The surface we are looking at lies on a DUF3887 domain-containing protein from Shimia. It takes in one face of a helix, a neighbouring strand and the loops beside them, mixing hydrophobic side chains with charges of both signs. A 63-residue minibinder covers it, mainly with its first and third helices.

Here is the target: MIKTLFKVSSLVVFAALAPMAATAQEETKIGPRETYNEAREEMDALIKQRRLGDAIRMFESLGQPDNKELAALDTKMRVLYKTDFTDVALIRSEIHKNGFRQEIIGYWNDEQYLYVYLLMHTVNNRPRLLNFRFDADFHALNMLF

And here is the starting binder: MENKSAWEILDEAFEYVKEKGMPKEERREYLESVLEELKEEGKFPSDNSFEIYEQIVRVFLLN

Co-folded model of the target and the binder:
């Protein structure tokens, strides 16, 4: 019978320290972005974290709810959706004359869906958010086209 | 001062309809009446603010 010496196991320890040391998670700068594409990239990242209020703030808009209301929206979203969204897709996009654009974006995880509608108008190369809507029912947003 | 915010009132309404076991249509009617009352009381600083609350109610009812 052969007794196998164990290299103790000692080494196991070290791999586990593959670290979170690069945790300089980006600080999401709150405030309007200069281009539509930049604003959309930040919006998608924020909405996947259920941070809709912060996402709205990536756009220049008129009549936007104040920051306190937008922060409360983010709190509510975490109650209504139990986990972050893992996936995003552009579902519908229509580019119109004179700088108008409409889009529907879908966000989902294993259990739940969220849809977002955007009406944008670009004036002098500055995108302006005219309407931001969200719903769990795609049809309700698709009717805005 | 000690007035509840629109969000606090909506939270209480959500718990109330769940606690009572209301059917979905009854929940919708109740919550829509709560939103209208809040609007009449001037609890929303803008039309965009009110629209956010409406959308939260819709998501609550669908989830």
């Amino acid at each position: 019978m052969i007794k196998t010496l164990f290299k103790v196991s000692s080494l196991v320890v070290f791999a586990a320290l593959a670290p979170m040391a690069a945790t300089a998670q980006e600080e999401t700068k709150i405030g309007p972005r200069e281009t539509y594409n930049e604003a959309r990239e930040e919006m998608d990242a924020l909405i996947k974290q259920r941070r809709l209020g912060d996402a709205i703030r990536m756009f220049e808009s008129l009549g936007q709810p104040d920051n306190k209301e937008l922060a409360a929206l983010d709190t509510k979203m975490r109650v209504l959706y139990k986990t972050d969204f893992t996936d995003v897709a552009l579902i519908r996009s229509e580019i119109h004359k004179n700088g108008f654009r409409q889009e529907i974006i879908g966000y989902w995880n294993d259990e739940q869906y969220l849809y977002v509608y955007l009406l944008m108008h670009t004036v002098n190369n500055r995108p302006r958010l005219l309407n931001f809507r969200f719903d769990a029912d795609f049809h309700a947003l698709n009717m805005l086209f | 001062m000690e007035n509840k915010s629109a969000w606090e009132i909506l939270d209480e309404a959500f718990e109330y309809v769940k606690e009572k076991g209301m059917p979905k249509e009854e929940r919708r009617e109740y919550l829509e009446s709560v939103l209208e009352e809040l609007k009449e009381e001037g609890k929303f600083p803008s039309d965009n603010s009110f629209e956010i609350y409406e959308q939260i109610v819709r998501v609550f009812l669908l989830n």

Every structure and binding change you will meet is a computational prediction, not an observation. Each trial mutates the baseline, our best design so far, and is compared with it.

## Trial 1: binder positions 53 and 62

Introducing tryptophan in place of Tyr53 and methionine in place of Leu62 raises the binder's predicted affinity. Both sit in the third helix. Tryptophan keeps tyrosine's hydrogen bond to the target's Glu69 and adds packing against Glu69, Ala72, Leu73 and Lys76. Methionine, like leucine, rests on the target's Ala136 and Asp137. The broader ring is the likelier contributor, though neither mutation is tested alone. We carry both forward.

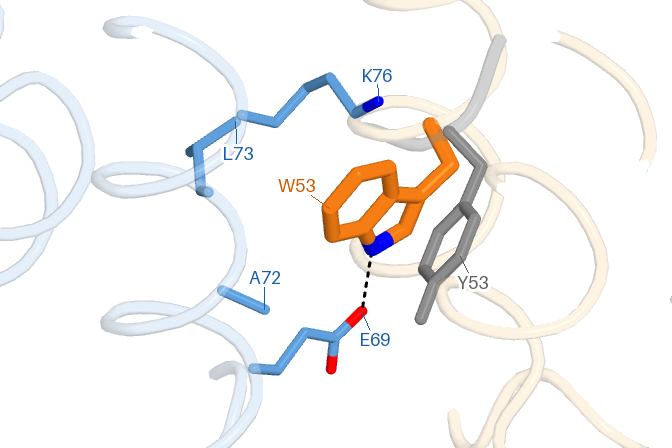
Tryptophan (orange) in place of the binder's Tyr53 (gray), with the target's Glu69, Ala72, Leu73 and Lys76 in blue. Here and below, any dashes link polar atoms that lie close in one sampled model; some don't hold up in repeat predictions, and the text doesn't count them.

## Trial 2: binder positions 11 and 14

With alanine in place of Asp11 and serine in place of Phe14, predicted binding falls far below the baseline. These first-helix residues both meet the target's Lys76, aspartate through a salt bridge and phenylalanine through packing. The mutant cannot be placed reliably, but removing both partners of that lysine is a plausible cause. The baseline stands.

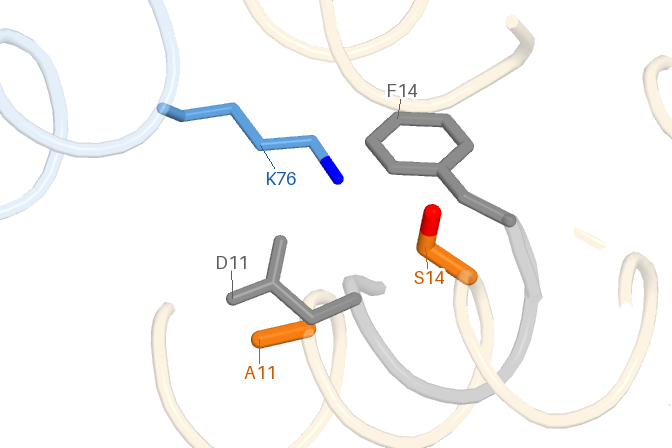
Alanine and serine in place of the binder's Asp11 and Phe14, shown with the target's Lys76.

## Trial 3: binder positions 14 and 58

What leucine in place of Phe14 and proline in place of Arg58 produce is weaker predicted binding. Leucine only grazes the target's Lys76, where the ring had packed. Proline gives up arginine's salt bridges to the target's Asp135 and Asp137 and, lacking a backbone amide hydrogen, may disturb the third helix. Next door, the binder's Val59 loses the target's Leu80. We keep neither mutation.

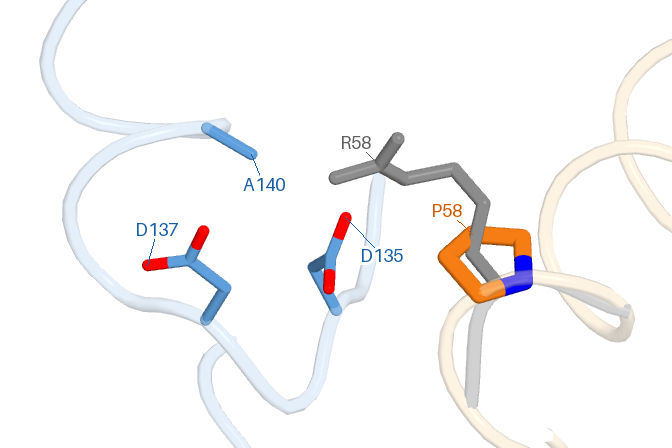
Proline in place of the binder's Arg58, with the target's Asp135, Asp137 and Ala140.

## Trial 4: binder positions 45 and 62

Introducing arginine in place of Pro45 and asparagine in place of Met62 sharply lowers predicted affinity. From its loop, the arginine forms a new salt bridge to the target's Asp66. But polar asparagine lacks methionine's packing on the target's Ala136 and Asp137, and the binder's Trp7 and Trp53 both lose the target's Glu69. One new ion pair apparently cannot offset this, and both mutations go.

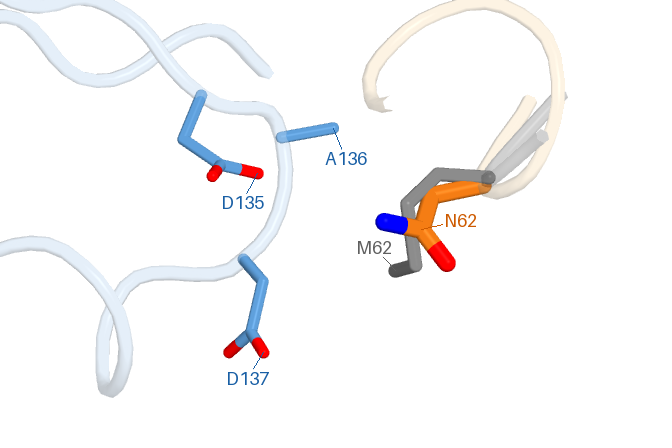
Asparagine in place of the binder's Met62, with the target's Asp135, Ala136 and Asp137.

## Trial 5: binder positions 60 and 62

Tyrosine in place of Phe60, valine in place of Met62: predicted binding is down against the baseline. Tyrosine still packs on the target's Leu80, while the shorter valine reaches the target's Ala136 but no longer Asp137. Again both binder tryptophans lose the target's Glu69, hinting at a shift across the interface. We cannot apportion the loss, and we drop the pair.

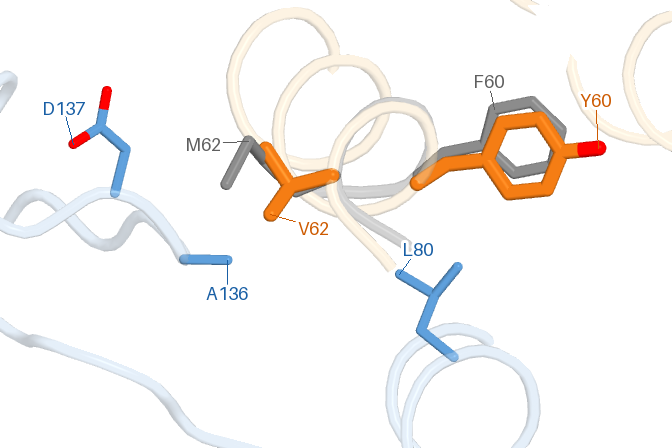
Valine and tyrosine in place of the binder's Met62 and Phe60, with the target's Leu80, Ala136 and Asp137.

## Trial 6: binder positions 48 and 55

Glutamine in place of Asn48, together with valine in place of Gln55, produces much weaker predicted binding. In the baseline, Asn48 only brushes the target, while Gln55 packs on the target's strand and hydrogen-bonds to Arg133 and the backbone of Phe134. Valine's side chain cannot hydrogen-bond, which may matter, but there is no dependable structure to check. Neither mutation stays.

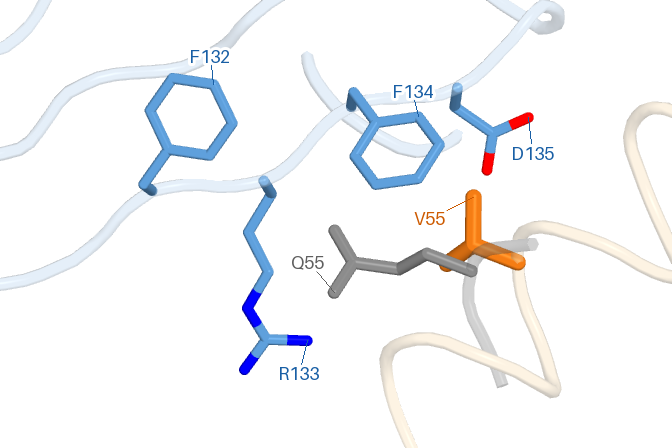
Valine in place of the binder's Gln55, with the target's Phe132, Arg133, Phe134 and Asp135.

## Trial 7: binder positions 14 and 56

Introducing tryptophan in place of Phe14 and glutamate in place of Ile56 greatly lowers the binder's predicted affinity. That isoleucine sits against the target's Leu73, Lys76, Leu80 and Phe134, a mostly hydrophobic patch where burying a charge should be costly. The bulkier ring at 14 could also contribute; the mutant's placement is too uncertain to say. We return to the baseline.

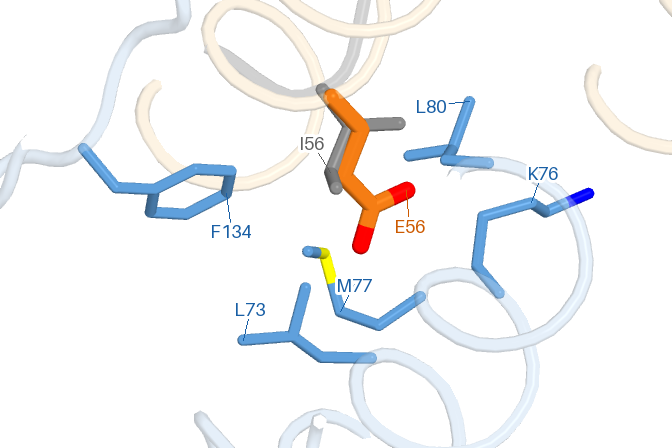
Glutamate in place of the binder's Ile56, with the target's Leu73, Lys76, Met77, Leu80 and Phe134.

## Trial 8: binder positions 48 and 60

With threonine in place of Asn48 and leucine in place of Phe60, predicted binding drops steeply. Locally, little looks amiss: threonine gains a hydrogen bond to the backbone of the target's Gly63 and packs on its Pro65, and leucine still meets the target's Leu80. However, the binder's Trp53 loses the target's Glu69 and Leu73, so the cost may lie farther away. Both mutations are discarded.

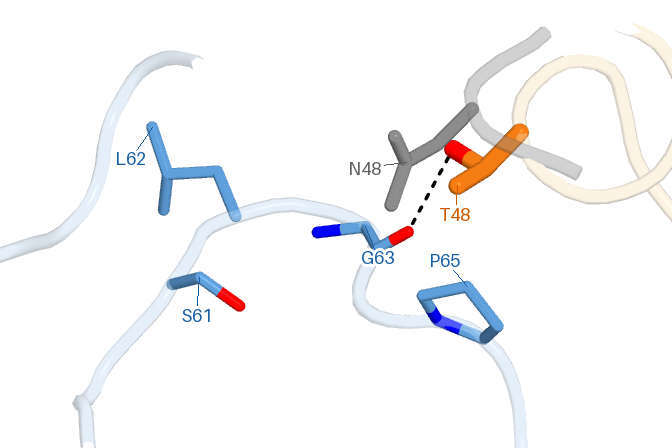
Threonine in place of the binder's Asn48, with the target's Ser61, Leu62, Gly63 and Pro65.

## Trial 9: binder positions 52 and 58

What valine in place of Ile52 and lysine in place of Arg58 produce is weaker predicted binding. One carbon smaller, valine keeps the target's Leu73 but loses Pro65. Lysine pairs with the target's Asp135 alone, where arginine also held Asp137, and comes near the like charge of the target's Arg133. Even conservative swaps can shed contacts, and we keep neither.

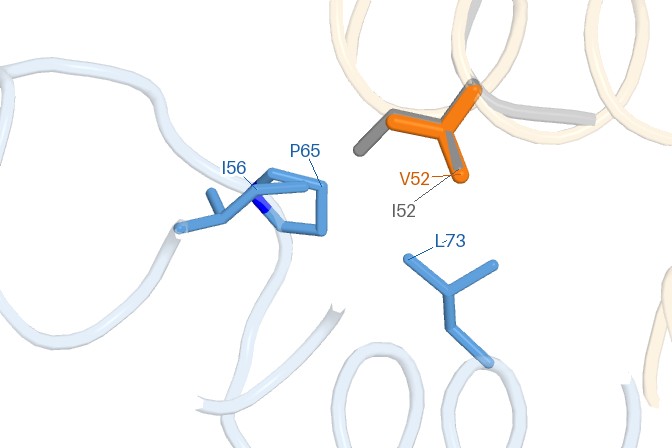
Valine in place of the binder's Ile52, with the target's Ile56, Pro65 and Leu73.

## Trial 10: binder positions 7 and 58

Introducing tyrosine in place of Trp7 and glutamine in place of Arg58 lowers predicted affinity. On the first helix, tyrosine covers the target's Glu69 and Ala72 as tryptophan did. Neutral glutamine forfeits both salt bridges and hardly reaches the target's Asp135, making it the more natural suspect. The baseline is unchanged.

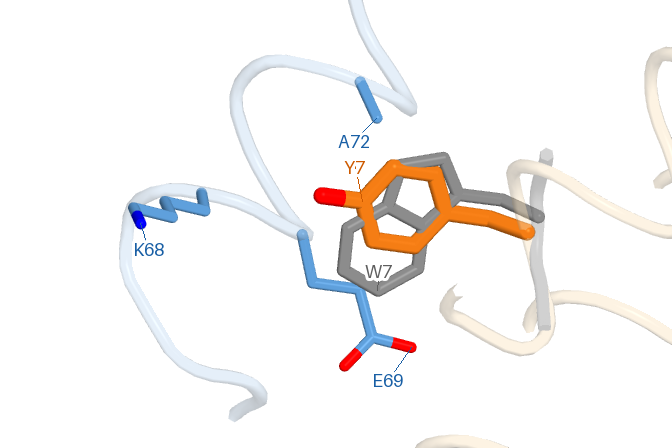
Tyrosine in place of the binder's Trp7, with the target's Lys68, Glu69 and Ala72.

## Trial 11: binder positions 49 and 56

Arginine in place of Ser49, alanine in place of Ile56: predicted binding is far down. Arginine turns serine's hydrogen bond with the target's Glu69 into a salt bridge. Alanine, though, is too short to pack on the target's Leu73, Leu80 and Phe134, and the binder's Ile52 also loses Leu73. An underfilled hydrophobic centre probably outweighs the new charge pair. We leave both behind.

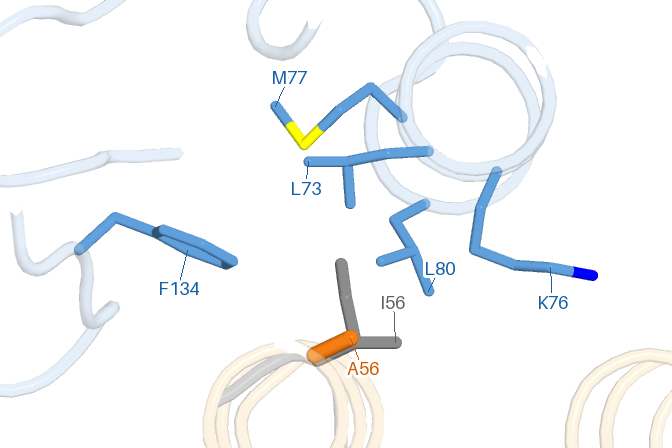
Alanine in place of the binder's Ile56, with the target's Leu73, Lys76, Met77, Leu80 and Phe134.

## Trial 12: binder positions 48 and 51

What methionine in place of Asn48 and glutamine in place of Glu51 produce is tighter predicted binding. Where asparagine only skimmed a target loop, the long, nonpolar methionine packs on the target's Pro65 and its Ile56. Glutamine lightly touches the target's Asn131 and Arg133, where glutamate had no consistent partner. Added hydrophobic contact is a reasonable explanation, though the mutations share the credit. Both join the baseline.

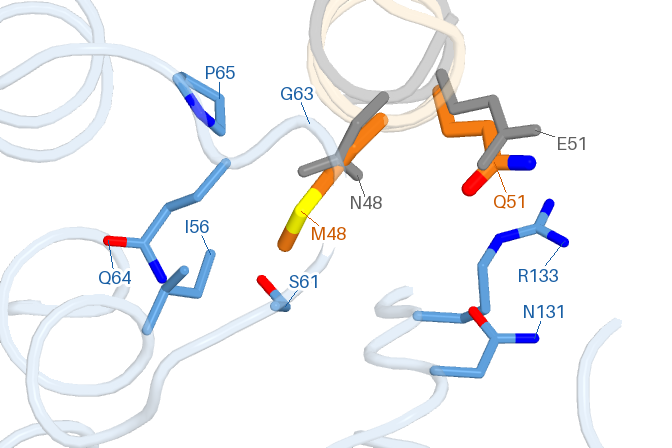
Methionine and glutamine in place of the binder's Asn48 and Glu51, with target residues including Ile56, Pro65, Asn131 and Arg133.

## Trial 13: binder position 58

Introducing glutamine in place of Arg58, this time alone, lowers predicted affinity. The salt bridges to the target's Asp135 and Asp137 disappear, leaving a faint contact with Asp135. Because nothing else is mutated, this is our clearest evidence that the acidic pair favors a positive partner. Arginine stays.

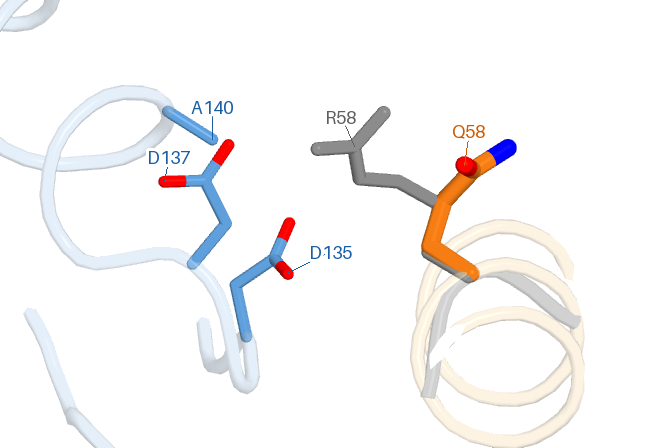
Glutamine in place of the binder's Arg58, with the target's Asp135, Asp137 and Ala140.

## Trial 14: binder positions 11 and 14

With glutamate in place of Asp11 and aspartate in place of Phe14, predicted binding ends up far below the baseline. Glutamate preserves the salt bridge to the target's Lys76, but aspartate finds no lasting contact where the ring had packed. The binder's Trp53 and Ile56 also lose the target's Leu73 and Leu80, respectively. Extra negative charge seems a poor substitute for packing here, so the baseline holds.

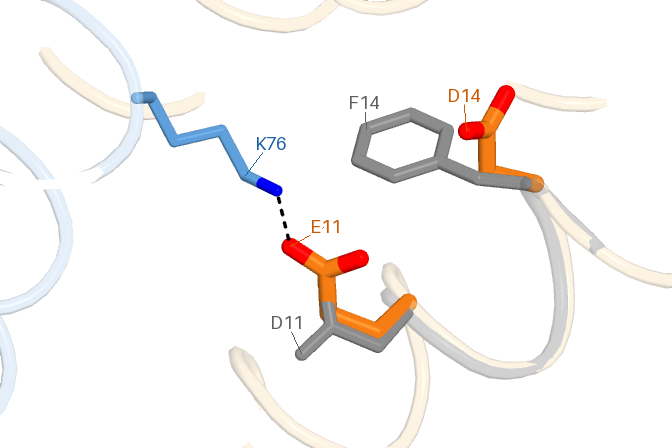
Glutamate and aspartate in place of the binder's Asp11 and Phe14, with the target's Lys76 and the old binder laid onto the new pose.

## Trial 15: binder position 60

What arginine in place of Phe60 produces is much weaker predicted binding. Arginine still packs on the target's Leu80, but it brings a charge to a hydrophobic partner, and the binder's Trp53 loses packing on the target's Glu69 and Leu73. As with leucine earlier, touching Leu80 is not enough; the ring may help seat the whole helix. We retain phenylalanine.

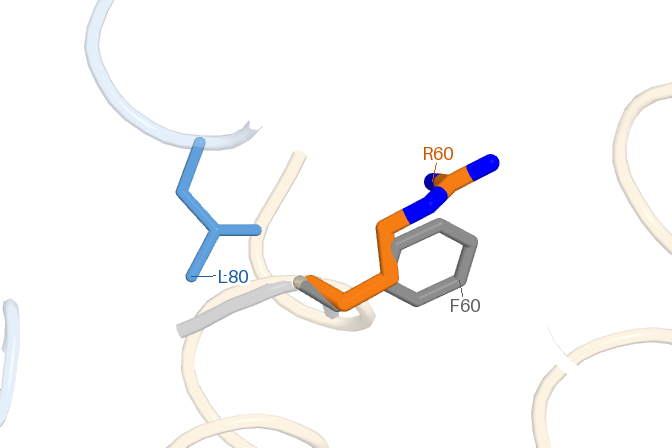
Arginine in place of the binder's Phe60, beside the target's Leu80.

## Trial 16: binder positions 14 and 45

Introducing tyrosine in place of Phe14 and alanine in place of Pro45 lowers predicted affinity. Tyrosine still packs on the target's Lys76, while alanine loses proline's slight contact with the target's Glu69. The binder's Glu8 and Glu15 gain salt bridges to the target's Lys68 and Lys76, but packing on its Leu73 and Leu80 thins out. That looks like a poor trade, and neither mutation is kept.

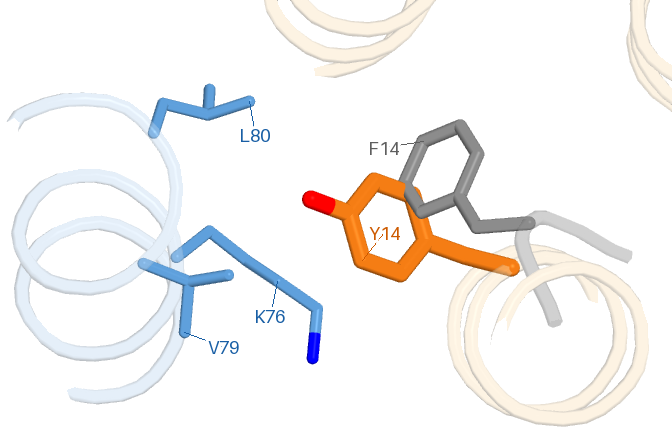
Tyrosine in place of the binder's Phe14, with the target's Lys76, Val79 and Leu80.

## Trial 17: binder position 60

Proline in place of Phe60: predicted binding falls a long way. The contact with the target's Leu80 is gone, and proline probably distorts the end of the helix too. Further back, the binder's Ile56 also loses Leu80, and its Ile52 loses the target's Pro65. Phenylalanine remains in the baseline.

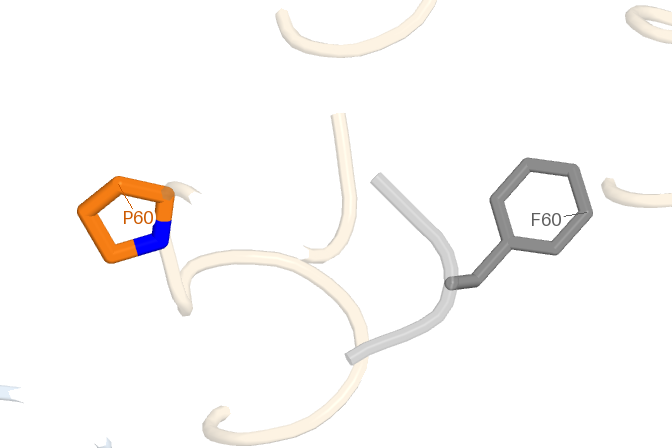
Proline in place of the binder's Phe60, with the old binder laid onto the new pose and no target residue near enough to draw.

## Trial 18: binder position 14

Tyrosine in place of Phe14, now by itself, produces much weaker predicted binding. Both rings pack on the target's Lys76, so the contacts do not explain this, nor why the loss was milder with alanine at 45. The added hydroxyl appears unwelcome, and we keep phenylalanine.

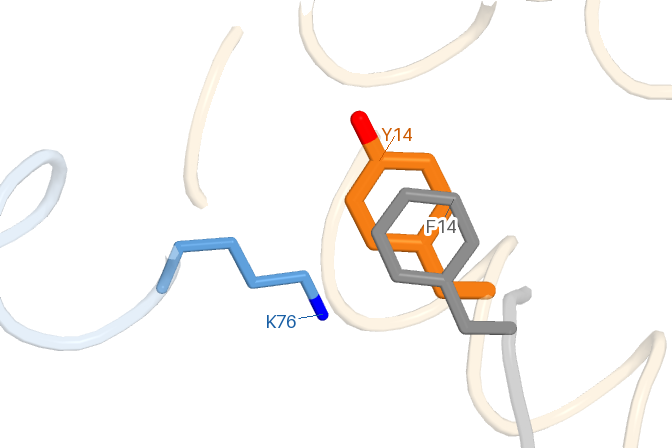
Tyrosine in place of the binder's Phe14, beside the target's Lys76.

## Trial 19: binder position 55

Introducing serine in place of Gln55 raises predicted affinity. Serine gives up the target's Arg133 but still packs on Phe134 and hydrogen-bonds to its backbone. Meanwhile the binder's Gln51 packs on the target's Asn131, and Met48 exchanges the target's Ile56 for Ser61 and Leu129. A small polar side chain may let the helix settle closer to the strand. We carry serine forward.

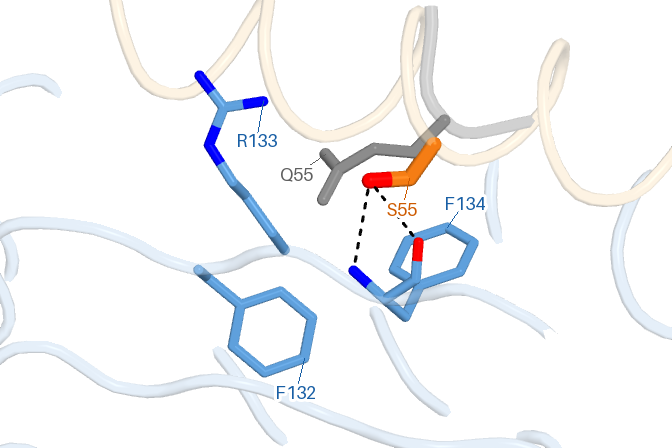
Serine in place of the binder's Gln55, with the target's Phe132, Arg133 and Phe134.

## What this target wants

That brings us to the best design, which carries Met48, Gln51, Trp53, Ser55 and Met62. It is predicted to bind far better than the starting binder, through a confidently modelled interface.

Here is its sequence: MENKSAWEILDEAFEYVKEKGMPKEERREYLESVLEELKEEGKFPSDMSFQIWESIVRVFLMN

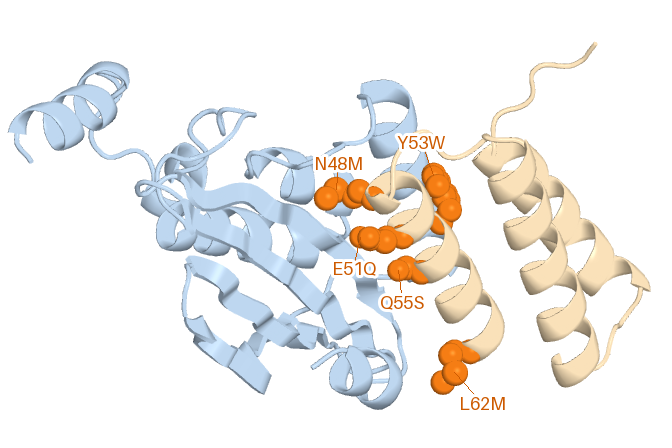
The final complex, with the target in pale blue, the binder in pale orange and the side chains that differ from the start as orange spheres.

The predictions favor a hydrophobic centre on the third helix. The binder's Ile52, Trp53, Ile56, Val59 and Phe60 together cover the target's Pro65, Leu73, Met77, Leu80, Tyr81 and Phe134, with methionines at 48 and 62 extending the packing at either end.

Around that centre, they favor specific polar partners. The binder's Arg58 bridges the target's Asp135 and Asp137, and its Ser49 and Trp53 hydrogen-bond to the target's Glu69. Along the target's strand, the binder offers a small hydrogen-bonding residue at 55, a neutral amide at 51 and Glu54 opposite Arg133. From the first helix, Trp7 lies on the target's helix, while Asp11 and Phe14 give the target's Lys76 both an acid and a plain aromatic ring.

The predictions argue against shrinking or charging the hydrophobic centre, putting proline in the third helix, losing the arginine at 58, or replacing phenylalanine at 14 or 60, although much of that evidence comes from paired mutations. And they suggest avoiding any new salt bridge that comes at the expense of packing.